# Shaping an antibody against ribosome-binding factor A

The starting design is an antibody Fv, a VH domain paired with a VL domain, modelled against bacterial ribosome-binding factor A.

Target sequence: MPSKLRLTKIGDRFRQELSEMLVKQEIHDPRLFGVTITEVKVDRELAFASIYVSALEGNTRSKEILKGFESASSFIRKILSERIELRSFPRLRFFWDPTPERVDRIEKLFSQIQQQESDEKPTAESNKENKIDE

Starting design: VH: EVKLEESGAELVRPGASVTLSCAASGYDFTDSILHWVKQPPVGGLEWIGTLWVDSGLAAYNQNFKGRATLTADKSSSTAYMELRSLTSEDSAVYYCTRLVINNEAGGSHTYLGYWGQGTSVTVSS VL: DIQMTQSPSSLSASLGGKVTITCQSSQDINKYLGWYQHKPGKGPRLLIHYASKLEPDIPSRFSGSGSGRDYSFSISNLEPEDTATYYCLQLKRLPYTFGAGTKLELK

The two are predicted to dock like this:
């Protein structure tokens, strides 16, 4: 049975590898464009990995995003099992990252931008074009 | 067998609106990602927009934004495109097509695998 | 937006011959490209997806290849029913975009 620290490292490795798959578009599904992996929690028995996801435009696409991950779940698990060596490879479950945790991260980024403005020029953030919920 | 059956030919006046339908069968319509494509008499194919049927979310080509509206009726398994403020440049054949997402051995692939027969729209002035 | 440059715009070829059509994308599309046949009065017909994967029921005389930004499509042993307009389509990202098309006529 892995320790709590080891489970955290496994979860971080899942998050890293899955994030790379999304950036490289190794999963070709338009529902998954612009999605971020926020956290992966692996249970002590290595039976399940709980994967938390979000998107910059918030909850508007959450239903389609989760359907995209559900459709690709077996494919994703196959690829991850080839990249991460475990005695028993968990099944994947996908969850939408709740708004309170998202707000906390935005506040942290805002604080980092505020500190960066005292050291360097401010960076303008791009506006999203609102022609589609994607 | 997956089928997309489009509505019949339309003759409309400039400035009017038209609503085209695409009746789907042979698969779970609520899981559909549908696209609409324009074929003018001269020139090539142009993507109009995408509809995610279950959520009702849509994306539009900038050339049609504000004039096109994509909807669906889940109970009848029918998608609709309304095109407003018609001009002679809107005279074309319009297709609905279903996006197929394949996440099997060999990779993750997506393609427009199923197409309707097309609906001819003529805008007479 | 990803632009698709398709060449040539038209072809005339003999029965039993071979033709090649190319598409170049303005960005790397990672083989997310399909080839379609279009005949008057019918919907487009998918021939090849993922640059090179032949659809069921499509004869093996049709083929596709390429990667990155450069893709090609060939028809060998041309038959009369191959008279059509052919399009490439990128599905890397929205807006999805077609090549301008290649009109093939046989003599």

Residues are numbered sequentially along each chain, not by an antibody scheme. Every structure and binding outcome here comes from computation rather than experiment.

CDR-H3 lies across target I27 to P30 and reaches A72 and F75 on a target helix. CDR-L1 and CDR-L3 join it around target Q25 and H28. CDR-H1 and CDR-H2 face a charged stretch, where VH D31 pairs with target K67 and VH D54 with both K63 and K67. Each trial mutates the baseline, meaning the best design so far.

## Trial 1

According to the structural model, VH W52F, N103S and S108F together greatly decrease binding. In the baseline, VH W52 rests against target R31, E64 and I132, and VH N103 against target A72 and F75. VH S108 fits beside target I27, H28 and F75, hydrogen-bonding to the H28 backbone. A phenylalanine may be too bulky there, but the variant has no reliable placement to inspect. We keep the starting design.

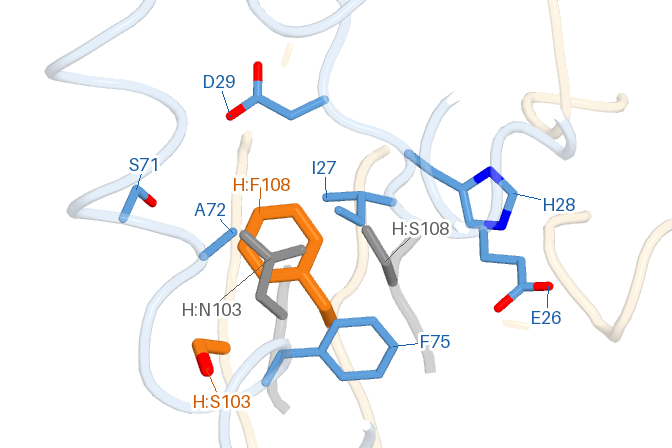
VH S108F and N103S near target I27, H28, A72 and F75, with old side chains gray, new ones orange and target residues blue. These views use one predicted model apiece and draw its polar contacts as dashes; the text counts only contacts that most of the models share.

## Trial 2

In terms of predicted binding, VH A58I and N103A with VL Y96M are a large step backward. Alanine shortens the side chain that meets target A72 and F75 and removes its polar group. VH A58 has no consistent target contact, and VL Y96 only grazes target P30. The model cannot settle on a bound arrangement, so the cause stays open and the baseline stands.

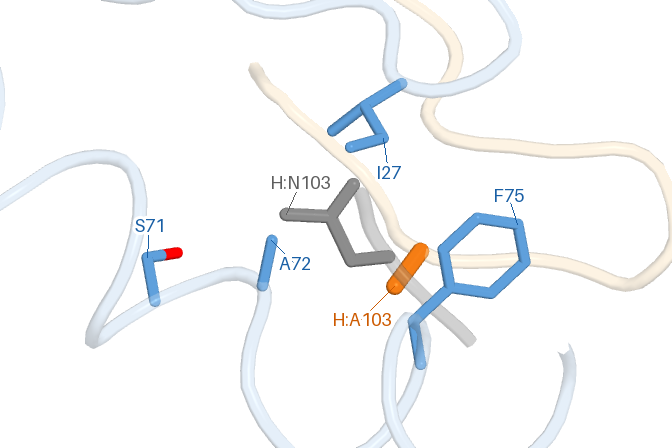
VH N103A, laid onto the baseline pose, near target S71, A72 and F75.

## Trial 3

Here VH S108F with VL L94M and Y96G sharply lowers predicted binding. VL L94 contacts target E134 in the baseline, and glycine at VL 96 removes an entire ring from the edge of target P30. Again no dependable complex emerges. Two failures now share VH S108F, which suggests crowding near target I27 and H28 without proving it. The baseline is unchanged.

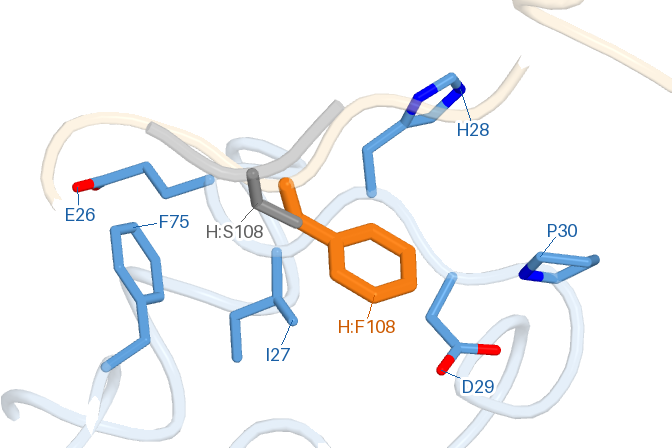
VH S108F, laid onto the baseline pose, near target I27, H28 and F75.

## Trial 4

The sequence containing VH L57E, A59P and I101R is predicted to bind far more loosely. In CDR-H3, R101 turns a simple contact with target D29 into a salt bridge and hydrogen-bonds to target S71, but also approaches the positive target R31. In CDR-H2, E57 gives up leucine's contact with target R61 and sits near the negative E64, while P59 loses target I132. Repulsion plausibly outweighs the new bonds: a charge must suit all its neighbours. We discard the set.

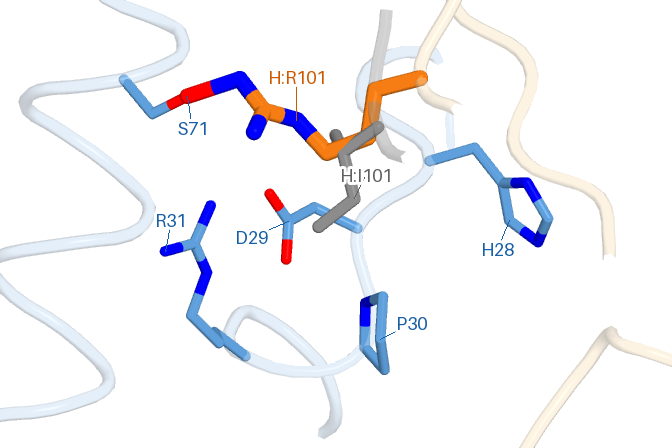
VH I101R among target D29, R31 and S71.

## Trial 5

As a result of VH I101V and N103G with VL N30F, predicted affinity falls steeply. Both CDR-H3 mutations remove atoms, from beside target D29 and from beside target A72 and F75, and glycine may also loosen the loop. VL N30 only brushes target K24. With no trustworthy pose, we cannot separate these effects, and none is kept.

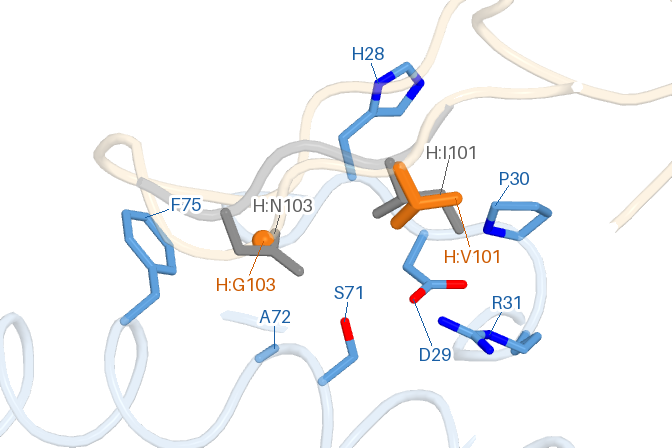
VH N103G and I101V, laid onto the baseline pose, near target D29, A72 and F75.

## Trial 6

The structural model has VH I101L with VL Y32F and L91T decreasing binding markedly. VH L101 still meets target D29. VL F32, lacking tyrosine's hydroxyl, keeps its contact with target H28 but loses the hydrogen bond to the Q25 backbone. VL T91 no longer makes a backbone hydrogen bond to target H28, and VH T110 loses its bond to the H28 backbone too. These conservative-looking changes seem to unpick a polar network, and the baseline stays.

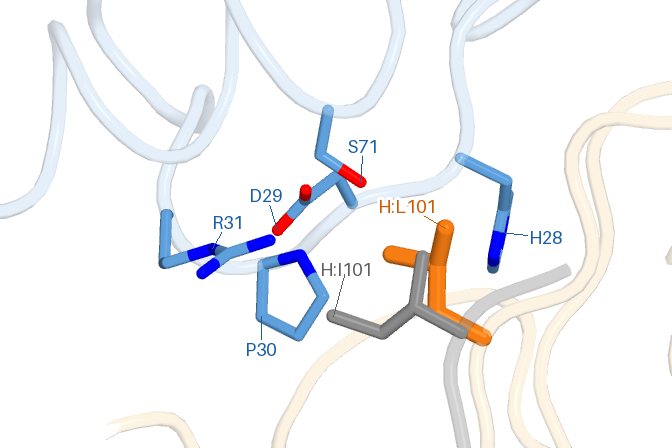
VH I101L near target D29, P30 and R31.

## Trial 7

For predicted binding, VH D54G and T110E with VL K92G are a major setback. Glycine at VH 54 removes the salt bridges to target K63 and K67 and puts nothing in their place. VH T110, hydrogen-bonded to target H28, becomes a longer acid that may clash with nearby target D29. VL G92 has no side chain to lay against target Q25. These explanations are tentative because the model finds no convincing pose. Nothing carries forward.

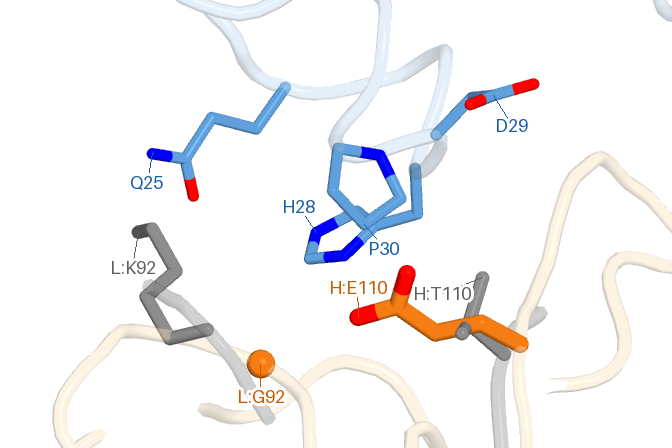
VH T110E and VL K92G near target Q25, H28 and D29.

## Trial 8

Here VH A59V and N103P with VL L94I lower computed binding substantially. In the baseline, VH A59 and VL L94 touch the target's tail at I132 and E134, respectively. Proline restricts the CDR-H3 backbone and could distort its approach to target A72 and F75, although the complex is too uncertain to tell. We retain the starting design.

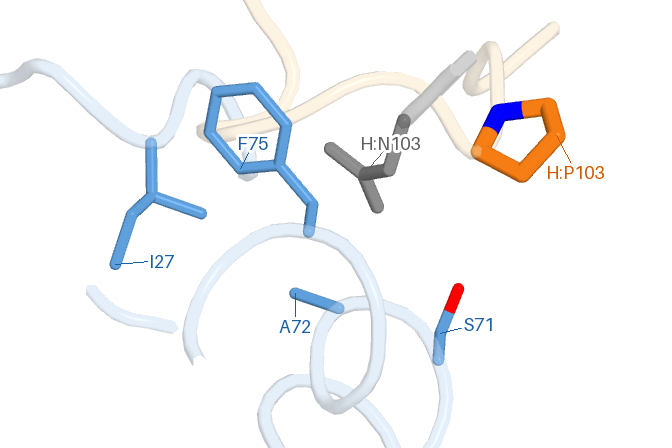
VH N103P, laid onto the baseline pose, near target S71, A72 and F75.

## Trial 9

The sequence containing VH D54L, N103S and S108V is expected to bind more tightly. VH L54 gives up its salt bridges and lies against target K63, E64 and K67, whose side chains offer nonpolar carbon behind their charged tips. VH S103 hydrogen-bonds to target S71. VH V108 loses serine's bond to the H28 backbone but adds target A72 to its contacts with I27, H28 and F75.

The pose also shifts, and VH D31 switches its salt bridge from target K67 to R31. A closer nonpolar fit is a reasonable explanation, though no single mutation can claim the gain. All three enter the baseline.

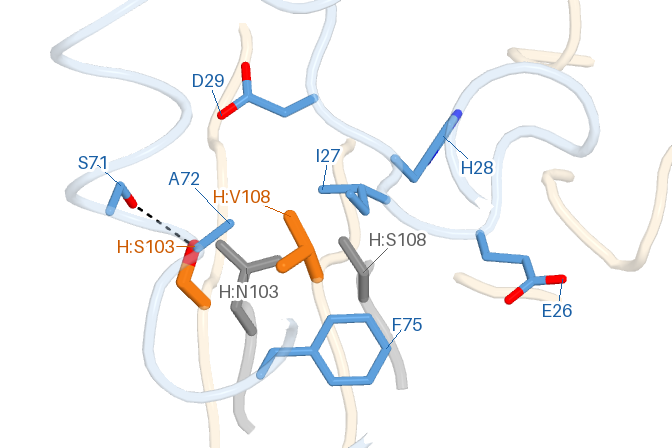
VH S108V and N103S beside target I27, H28, S71, A72 and F75.

## Trial 10

As a result of VH W52F and E104S with VL L94Q, predicted affinity increases. VH W52 hydrogen-bonds to target E64 and the P30 backbone in the baseline. Phenylalanine cannot, but it adds target R31 to the ring's contacts with P30 and E64, and VH D31 returns to target K67. VH 104 only skims target F75 either way, and VL 94 stays clear of the target.

We keep all three. VH W52F and N103S both belonged to the failed first trial, so a poor combination need not condemn its members.

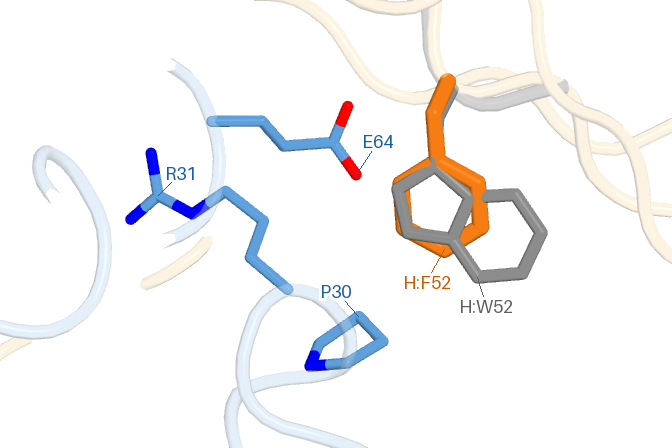
VH W52F against target P30, R31 and E64.

## Trial 11

According to the model, VH F52W, A105L and V108S strongly decrease binding. The restored tryptophan keeps target E64 but loses P30 and R31. VH S108 holds target I27 and a backbone hydrogen bond with H28, yet loses D29, A72 and F75. VH L105 makes firmer contact with target S74 and K78 than alanine does, apparently without compensating. The trial 10 design remains the baseline.

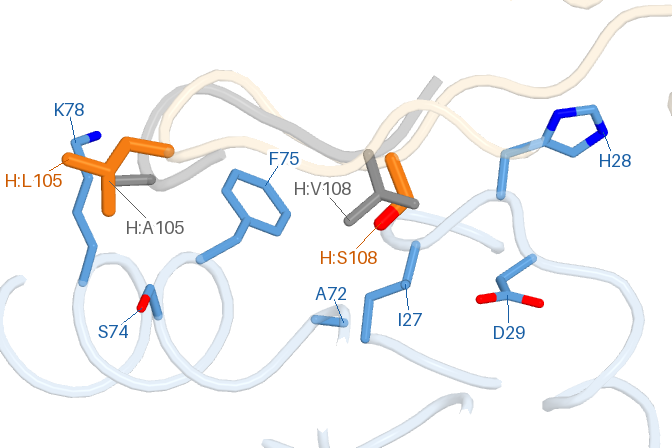
VH V108S and A105L near target I27, H28, S74, F75 and K78.

## Trial 12

In predicted binding, VH S55G and S103G with VL L91N fall far behind the baseline. VH G55 bonds to target E64 through its backbone but loses T60, and VH G103 loses the hydrogen bond to target S71. VL N91 preserves its backbone bond to target H28. Elsewhere, VH V108 slips off target F75, and VL Y32 and K92 lose interactions with target Q25. The glycines may leave their loops less well organized, and we reject the set.

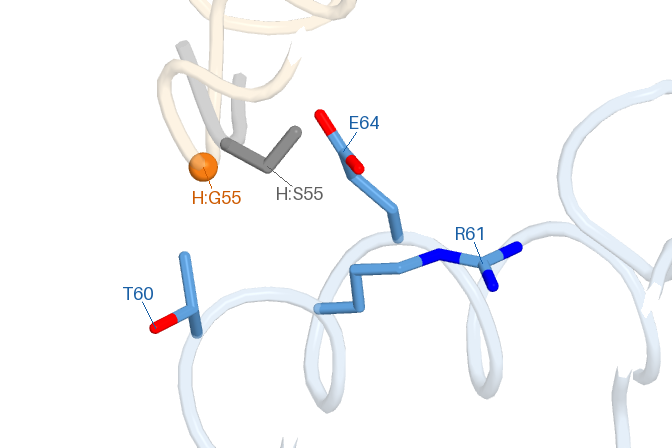
VH S55G near target T60, R61 and E64.

## Trial 13

Here VH L54R, S55R and A105S lower predicted binding considerably. VH R54 trades leucine's packing for a positive charge close to target K63 and K67. VH R55 loses the hydrogen bond to target E64 and meets another positive residue, target R61. Neighbouring VH L57 loses target E57 and T60, while VH 105 remains peripheral. Charge repulsion is the likeliest cause, and the baseline holds.

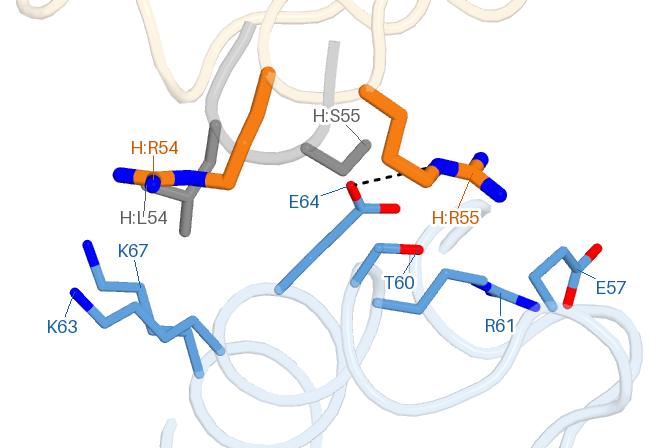
VH S55R and L54R facing target R61, K63, E64 and K67.

## Trial 14

The sequence containing VH V108S with VL S52K and K92F is predicted to bind about as tightly as the baseline. VH S108 loses target D29 and A72, but this time keeps F75 as well as I27, and hydrogen-bonds to the H28 backbone. VL F92 maintains contact with target Q25 and adds a backbone hydrogen bond, while VL 52 remains off the interface. VH S103 loses its bond to target S71.

Gains and losses may cancel, and VH V108S alone is unlikely to explain trial 11. The baseline does not change.

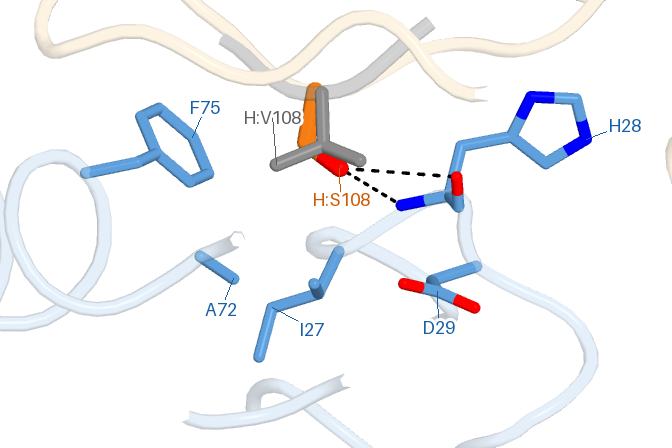
VH V108S near target I27, H28, A72 and F75.

## Trial 15

As a result of VH N102Y and Y111G with VL R93N, computed affinity increases. Neither VH position contacts the target consistently, before or after, and VL N93 comes only within grazing distance of target Q25. Elsewhere, VH I33 gains contact with target P30, and VL Y32 with target Q25. Direct contacts do not explain the gain, which may reflect a change in loop shape. All three mutations are kept.

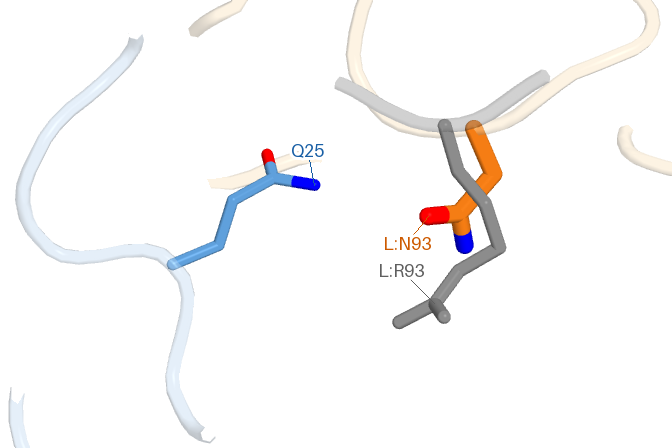
VL R93N near target Q25.

## The final design

Trial 15 gives the best design, with a confidently modelled interface and far stronger predicted binding than the start. It carries VH W52F, D54L, N102Y, N103S, E104S, S108V and Y111G, plus VL R93N and L94Q.

Final design: VH: EVKLEESGAELVRPGASVTLSCAASGYDFTDSILHWVKQPPVGGLEWIGTLFVLSGLAAYNQNFKGRATLTADKSSSTAYMELRSLTSEDSAVYYCTRLVIYSSAGGVHTGLGYWGQGTSVTVSS VL: DIQMTQSPSSLSASLGGKVTITCQSSQDINKYLGWYQHKPGKGPRLLIHYASKLEPDIPSRFSGSGSGRDYSFSISNLEPEDTATYYCLQLKNQPYTFGAGTKLELK

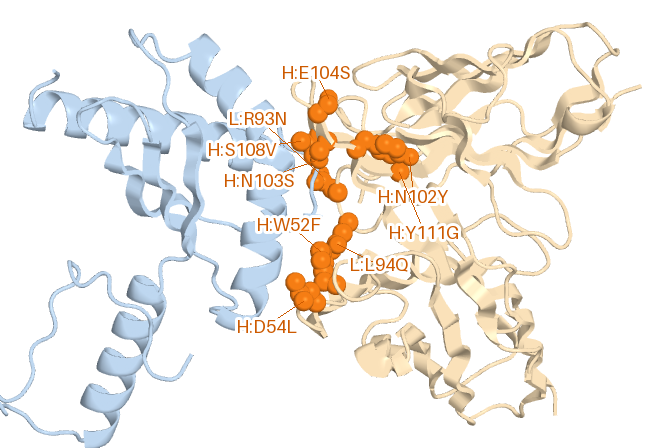
The whole final complex, with the target pale blue, the binder pale orange and side chains that differ from the start as orange spheres.

## What this target wants

Because mutations come in groups, these preferences are inferences. Around target Q25 and H28, the predictions favor a hydrogen-bond network made by VL Y32, VH T110 and the backbones of VL 91 and 92. Against target I27, A72 and F75, they favor a compact side chain at VH 108: valine appears in the best design, and serine can be tolerated. Serine at VH 103 suits target S71, although that bond appears dispensable.

At target D29, P30 and R31, the predictions favor nonpolar cover from VH I33, F52, L99 and I101. Along target E57 to K67, they favor leucines at VH 54 and 57, with a small hydrogen-bonding serine at VH 55 for target E64.

They disfavor arginines facing target R31, R61, K63 or K67, an acid at VH 57 beside target E64, and a bulky ring at VH 108. Combinations that put glycine in place of a contacting side chain also fare poorly. Charged as this surface is, the predictions favor meeting it with well-fitted nonpolar side chains and neutral hydrogen bonds.